Scientist: How does a binder hold a mostly helical surface where glutamates and lysines mingle with neutral polar groups and scattered hydrophobic side chains? Covering polar groups strips away their water, so they need new partners. Our target is a PucR C-terminal helix-turn-helix domain-containing protein from Fusobacterium, and the binder is a nanobody.

The target sequence is: MDLELLFLNLKKNAIENFKNKVLENISEKDFEEFSNILSVYEEENGSVIHAAEKLFMHKNTLQYKLNKIKRLSGYDPRNLKDFTILSLAFKLKNLE

The starting binder is: EVQLVESGGGLVQAGGSLRLSCVASGIVNGLKAMAWYRQPPGNERDWVATIRRRGTTYADSVKGRFTVSRDNAKNTLYLQMNSLEPEDTATYYCWDHDRVIWGQGTLVTVSS

Structure prediction before any mutation:
């Protein structure tokens, strides 16, 4: 086994384990919806009001969906540390 | 500056078909993650379908009837809509995920 192939496999497994920890209870349909929400929420600097406007939804609908992300992933998008974890996991999956 | 312009909307009878186009201008590296949304009259904007490198994903309400495709040489995203129903009546919007921008929309009206 080539040593470079071993490093690629270890890195790949670590990335997969991280993604699975965050995303394992999120369906592909929910992933697409949540990915858009998280992108807009980031773009609008965590403002629920401005993000809801850009997403063309009521702020209560956006809050419900943010709560759903928390329930399914275990990470609250409104918490800065948790958002960083969510954002990384979603970005890694979007690169596939 | 990147701009998205949708076209192809119109009036169609139930059971009919339409093909929507979304032309992206000002893109250097081609289209990546793109989506279609729709906004029925008096309602919120709903996700319809997403196309990524890894494949396409559809909302349950359109699966089997709608197909997303793209032509990277023309920076154009397509939505083929078959077996249209009155409930498909909406303004359809193109969405660029990475750039976080909407198109201006194209109206689709499905009459019974």

Colleague: Every structure and outcome here is a computed prediction, not a laboratory measurement. Numbering is sequential, not by an antibody scheme. Initially, the binder's CDR2 loop gathers around target Glu32, CDR3 lies along target Asn36, Val40 and Glu43, and the framework meets target Phe56.

Scientist: With that as the current lead, does R54S/V100P make a better binder?

Colleague: No, it is predicted to be poorer. Ser54 in CDR2 contacts target Glu96 but lacks arginine's salt bridges to target Glu28 and Glu32. Pro100 in CDR3 has no backbone NH, which may explain the lost hydrogen bond to target Lys54. Binder Trp95 and His97 also stop hydrogen bonding to target Asn36, although binder Lys32 gains a salt bridge to target Glu4.

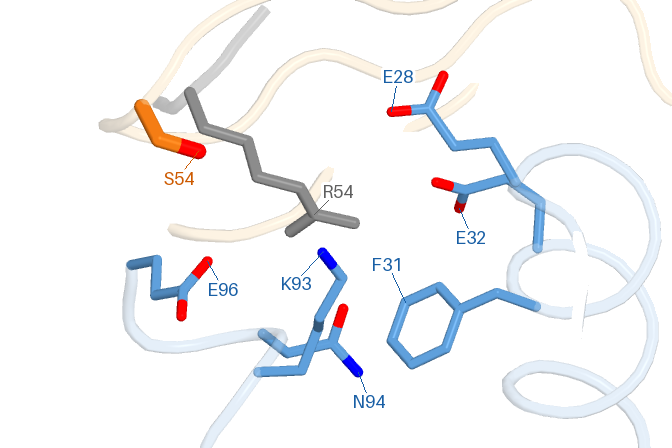
R54S near target Glu28, Glu32 and Glu96, with the old side chain gray, the new one orange and target residues blue. Here and below, any dashes link polar atoms that lie close in one sampled model; the text counts only contacts that most of the models share.

Scientist: How would R54H/V100Y change engagement?

Colleague: It weakens predicted engagement. His54 bonds to the backbone of target Glu96 but gives up the salt bridges. Tyr100 rests against target Ser39 and Glu43, losing valine's contact with target Val40 and its backbone bond to target Lys54. The ring may be too bulky, though neither edit is isolated.

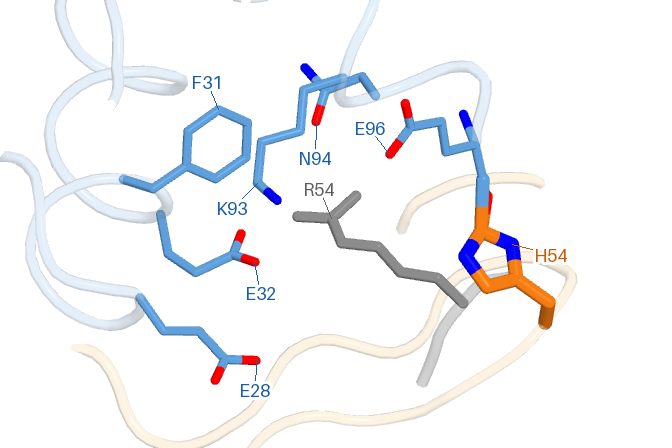
R54H beside target Glu28, Glu32 and Glu96.

Scientist: What happens to affinity with T50V/R53Y?

Colleague: Predicted affinity falls. In CDR2, Thr50 lies against target Glu32, while Arg53 only grazes target Glu96. Valine keeps threonine's shape without its hydroxyl, which may suit a neighboring carboxylate less well. The variant cannot be placed reliably, so its contacts are unknown.

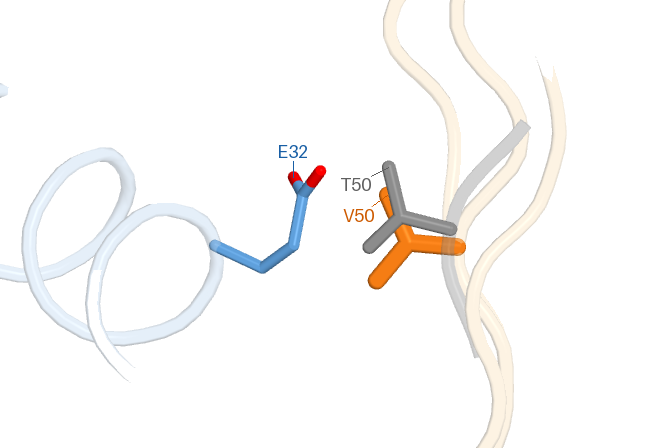
T50V next to target Glu32.

Scientist: Up, down or flat: where does R52Y/T57S take binding?

Colleague: Far down, in the prediction. Binder Arg52 forms a salt bridge with target Glu32 and a hydrogen bond with target Asn94, and binder Thr57 touches the same glutamate. No dependable arrangement emerges, but tyrosine's lack of positive charge is a plausible cause.

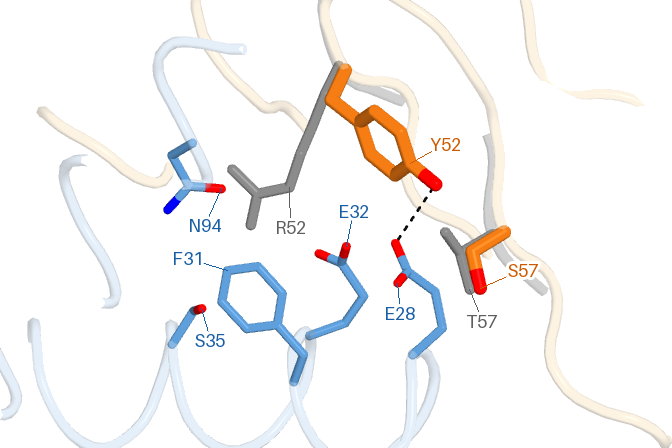
R52Y/T57S with target Glu28, Glu32 and Asn94.

Scientist: Is binding enhanced by T50D/R53N?

Colleague: No, it is predicted to be greatly diminished, and the geometry is uncertain. Asp50 would put negative charge beside target Glu32, while Asn53 removes a positive charge from the loop. Repulsion is a reasonable inference.

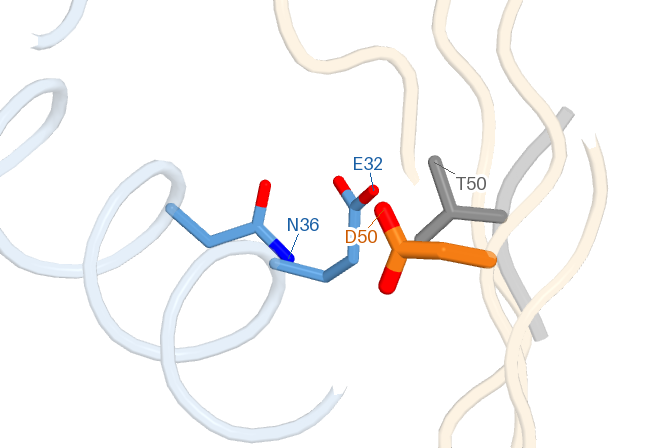
T50D near target Glu32 and Asn36.

Scientist: Is the T50R/R52K version better than the current lead?

Colleague: No, it is modelled as far poorer, with no clear placement. Extra positive charge near target Glu32 is apparently not enough. Arg50 may crowd threonine's space, and Lys52 lacks the broad guanidinium group that can reach both target Glu32 and Asn94.

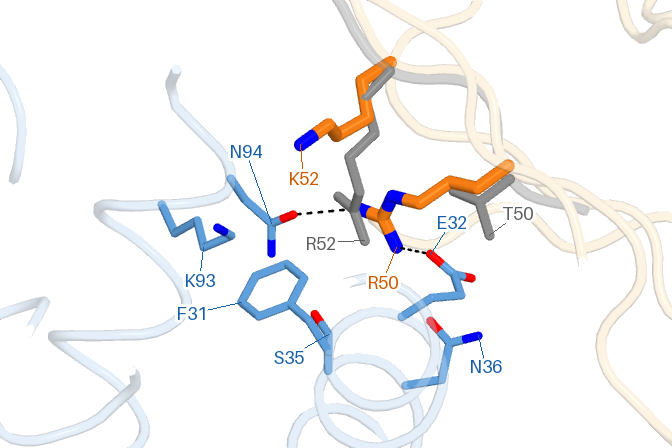
T50R/R52K among target Glu32, Asn36 and Asn94.

Scientist: What does R52I/R54E do to engagement?

Colleague: It sharply weakens predicted engagement. The binder arginines that pair with target Glu32 give way to a hydrocarbon and an acid. That probably turns attraction into repulsion, though the new contacts are unresolved.

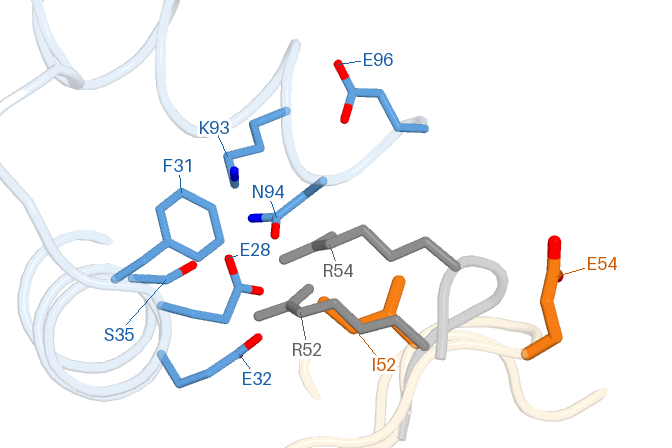
R52I/R54E laid onto the current lead's pose, near target Glu28, Glu32 and Asn94.

Scientist: How does affinity respond to R52L/R53I?

Colleague: Predicted affinity falls steeply, leaving no trustworthy structure. Leu52 can reproduce neither the salt bridge to target Glu32 nor a side-chain bond to target Asn94. That likely matters more than binder Arg53's glancing contact with target Glu96.

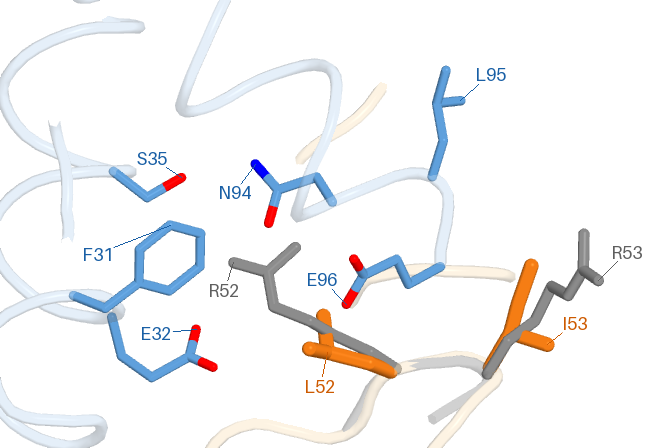
R52L/R53I overlaid on the current lead's pose, with target Glu32, Asn94 and Glu96.

Scientist: Is binding up, down or flat with R53S/R54F?

Colleague: Flat, as computed, so the current lead stays. Ser53 makes no lasting contact, and Phe54 trades arginine's salt bridges for packing against target Leu95 and Glu96. Binder Thr57 gains a hydrogen bond to target Glu32, while binder Trp95 and His97 lose theirs to target Asn36. Arg54 thus looks replaceable, which casts suspicion on the Val100 edits earlier paired with it.

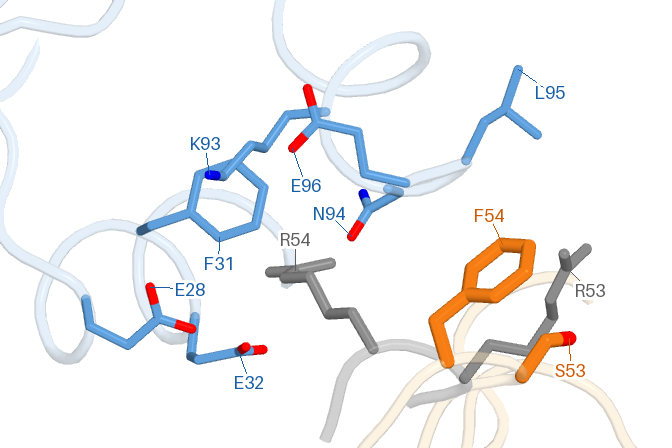
R53S/R54F beside target Glu32, Leu95 and Glu96.

Scientist: Does T50P/R52M enhance binding?

Colleague: No, predicted binding is much diminished. Met52 is long but uncharged, and Pro50 removes a hydroxyl near target Glu32 and may distort the binder's strand. Without a credible placement, these remain inferences.

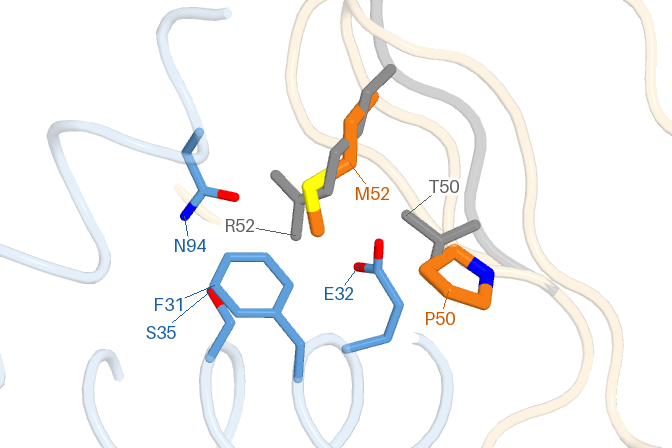
T50P/R52M superimposed on the current lead's pose, near target Glu32 and Asn94.

Scientist: Does T50I/H97L give a better binder?

Colleague: No, a far poorer one is expected, and its position is unsettled. His97 in CDR3 touches target Ser35 and hydrogen bonds to target Asn36. Leucine there and isoleucine beside target Glu32 would cover polar groups without offering them partners.

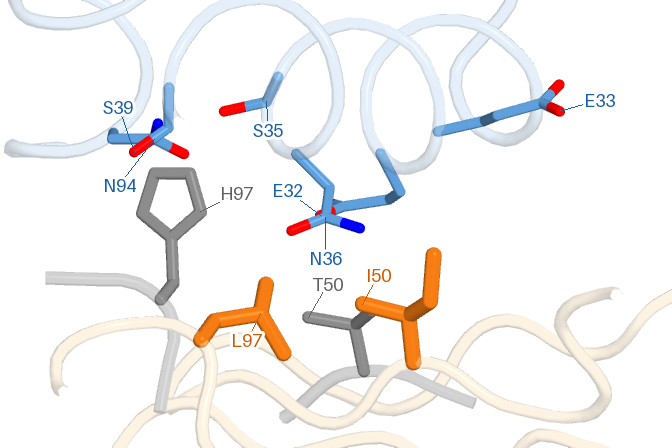
T50I/H97L with target Glu32, Ser35 and Asn36.

Scientist: How would R54N/H97S affect engagement?

Colleague: It leaves predicted engagement about unchanged, and the edits are not kept. Asn54 loses the salt bridges but bonds to the backbone of target Glu96. Ser97 gives up packing against target Ser35 yet keeps the bond to target Asn36, suggesting that a small polar residue suffices.

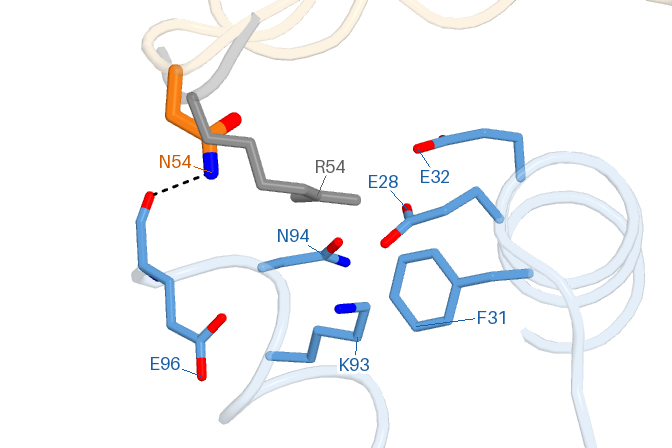
R54N near target Glu28, Glu32 and Glu96.

Scientist: Describe the change in affinity with W95Y/H97R.

Colleague: Predicted affinity drops a long way. Trp95 in CDR3 covers target Asn36 and Val40 and hydrogen bonds to the former. Tyrosine offers a smaller ring, while Arg97 adds length and charge. Either could disturb the fit, and the structure is too uncertain to say which.

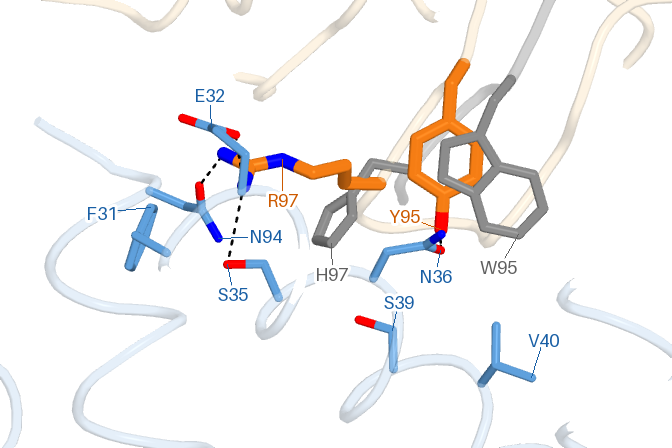
W95Y/H97R among target Ser35, Asn36 and Val40.

Scientist: Up, down or flat for H97N/D98N?

Colleague: Predicted binding goes up, and this becomes the current lead. Asn97 hydrogen bonds to target Ser39 in place of histidine's contacts with target Ser35 and Asn36. Binder position 98 makes no stable contact before or after, though removing its negative charge might help near an acidic surface. Elsewhere, binder Arg54 gains a salt bridge to target Glu96, Thr57 bonds to target Glu32 and Val100 reaches target Ser39, while Trp95 loses its bond to target Asn36. Neither edit can take sole credit.

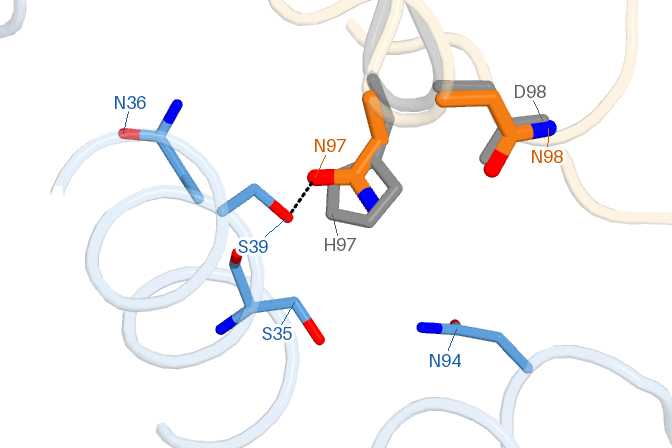
H97N/D98N beside target Ser35, Asn36 and Ser39.

Scientist: On that background, is binding enhanced by R54L/N97K?

Colleague: No, it is heavily diminished in the prediction. Leu54 still touches target Glu96 but loses the salt bridge. Lys97 leaves target Ser39 for a salt bridge to target Glu32 and a hydrogen bond to target Asn36, and binder Val100 loses touch with target Glu43. These mixed changes do not readily explain so large a drop.

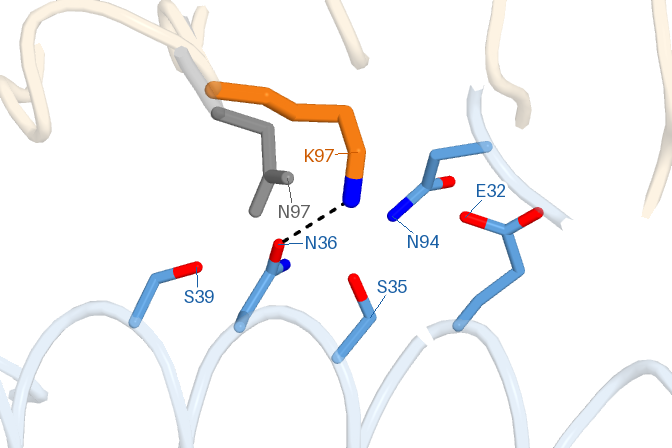
N97K with target Glu32, Asn36 and Ser39.

Scientist: Is the V28I/A33V version a better binder?

Colleague: Yes, it is predicted to be better, and both CDR1 edits join the current lead. Val33 reaches target Asn94, where alanine made no consistent contact, and binder Arg52 now packs there too. Position 28 still has no regular target partner. Binder Arg54 loses its salt bridge to target Glu96, and binder Glu44 its packing against target Thr61. Valine may fill a gap, but an indirect effect of Ile28 remains possible.

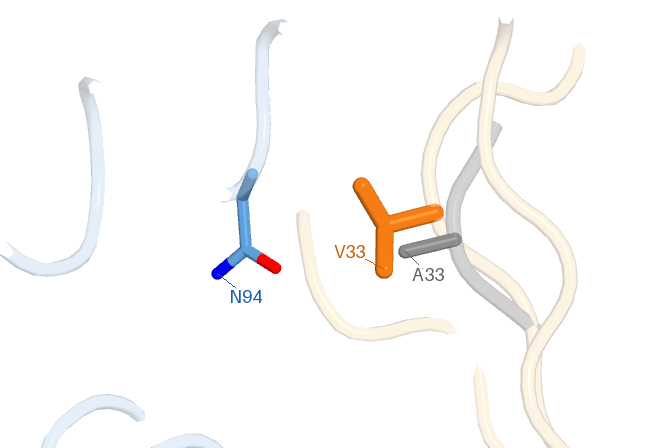
A33V next to target Asn94.

Scientist: How does T50I/R54V alter engagement?

Colleague: It greatly weakens modelled engagement, with no convincing docked arrangement. In the current lead, Thr50 hydrogen bonds to target Glu32, which isoleucine's side chain cannot do. Binder Arg54 holds target Glu96 through its backbone and packing, and has tolerated other replacements, so Ile50 is the likelier cause.

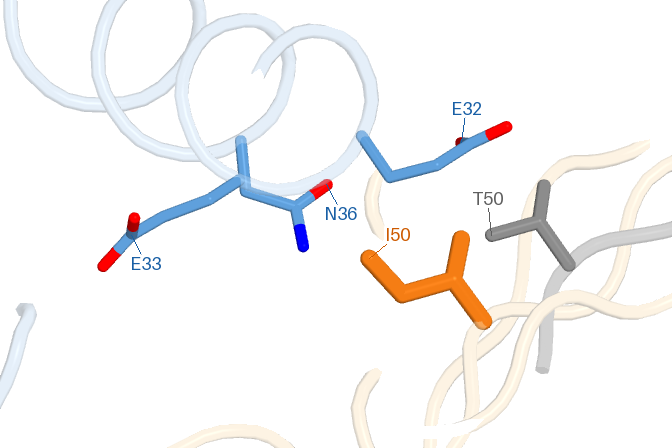
T50I near target Glu32, Glu33 and Asn36.

Scientist: What does R52K/V100N do to affinity?

Colleague: Predicted affinity falls sharply. Lys52 keeps the salt bridge to target Glu32 but loses target Asn94, suggesting that charge is only part of arginine's job. Asn100 adds hydrogen bonds to target Ser39 and Glu43 but stops packing against the latter, and binder Asn97 loses its bond to target Ser39. The new bonds may not repay the cost of shedding water.

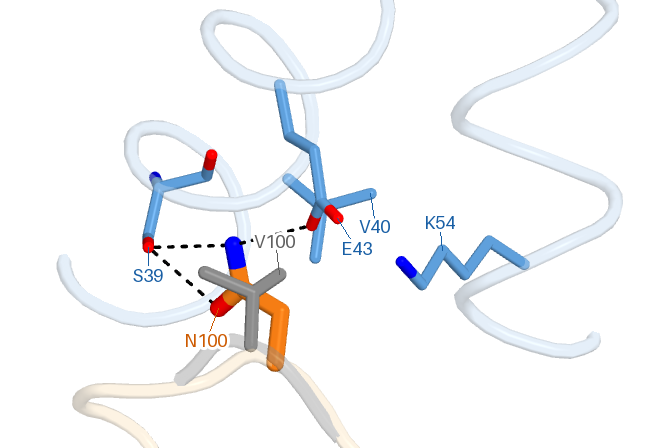
V100N among target Ser39, Val40, Glu43 and Lys54.

Scientist: Does R53V/W95E send binding up, down or neither?

Colleague: Far down, as modelled, and the new contacts cannot be read. Binder Arg53 only brushes target Leu95 and Glu96. Glu95 replaces a broad ring over target Asn36 and Val40 with a charge, probably the costlier change.

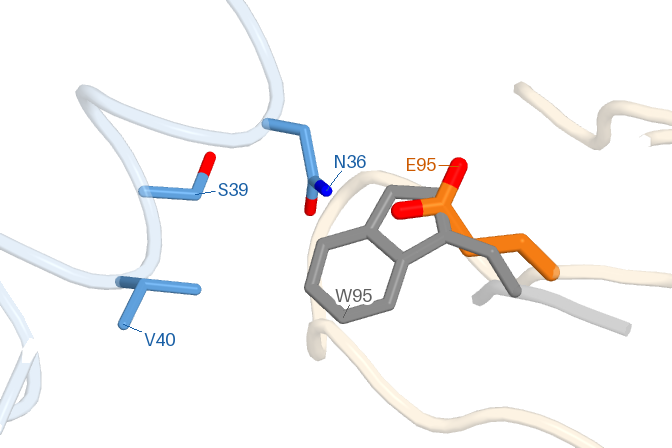
W95E beside target Asn36, Ser39 and Val40.

Scientist: Which design is best overall?

Colleague: The one carrying V28I/A33V/H97N/D98N. It is predicted to bind far better than the start, with moderate confidence in its interface.

Its sequence is: EVQLVESGGGLVQAGGSLRLSCVASGIINGLKVMAWYRQPPGNERDWVATIRRRGTTYADSVKGRFTVSRDNAKNTLYLQMNSLEPEDTATYYCWDNNRVIWGQGTLVTVSS

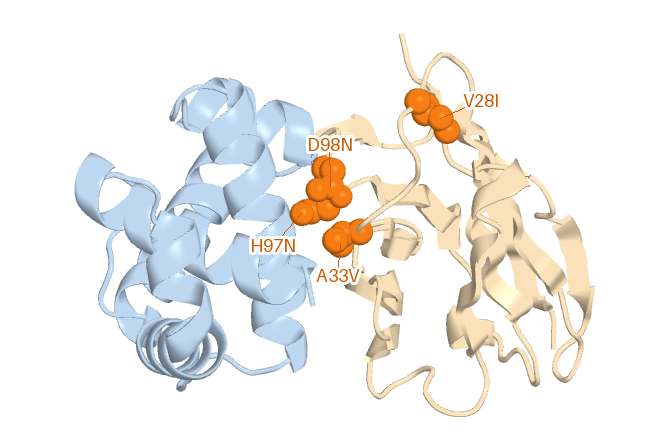
The whole final complex, with the target pale blue, the binder pale orange and side chains that differ from the start as orange spheres.

Scientist: What does this target want from a binder?

Colleague: The predictions favor polar partners around target Glu32: threonines at binder positions 50 and 57, and Arg52, which also reaches target Asn94 alongside the compact Val33. In CDR3, they favor the broad Trp95 over target Asn36 and Val40, a small neutral hydrogen-bonding residue such as Asn97, and Val100, with its modest hydrophobic side chain and backbone bond to target Lys54. Framework Tyr37, Arg45, Trp47 and Trp102 add packing but are untested.

Binder positions 53 and 54 look more forgiving. Because the edits come in pairs, each preference is an inference, but the predictions argue against replacing Arg52 or Trp95, putting hydrophobic or charged residues at 50 or 97, or exchanging Val100 for proline, tyrosine or asparagine.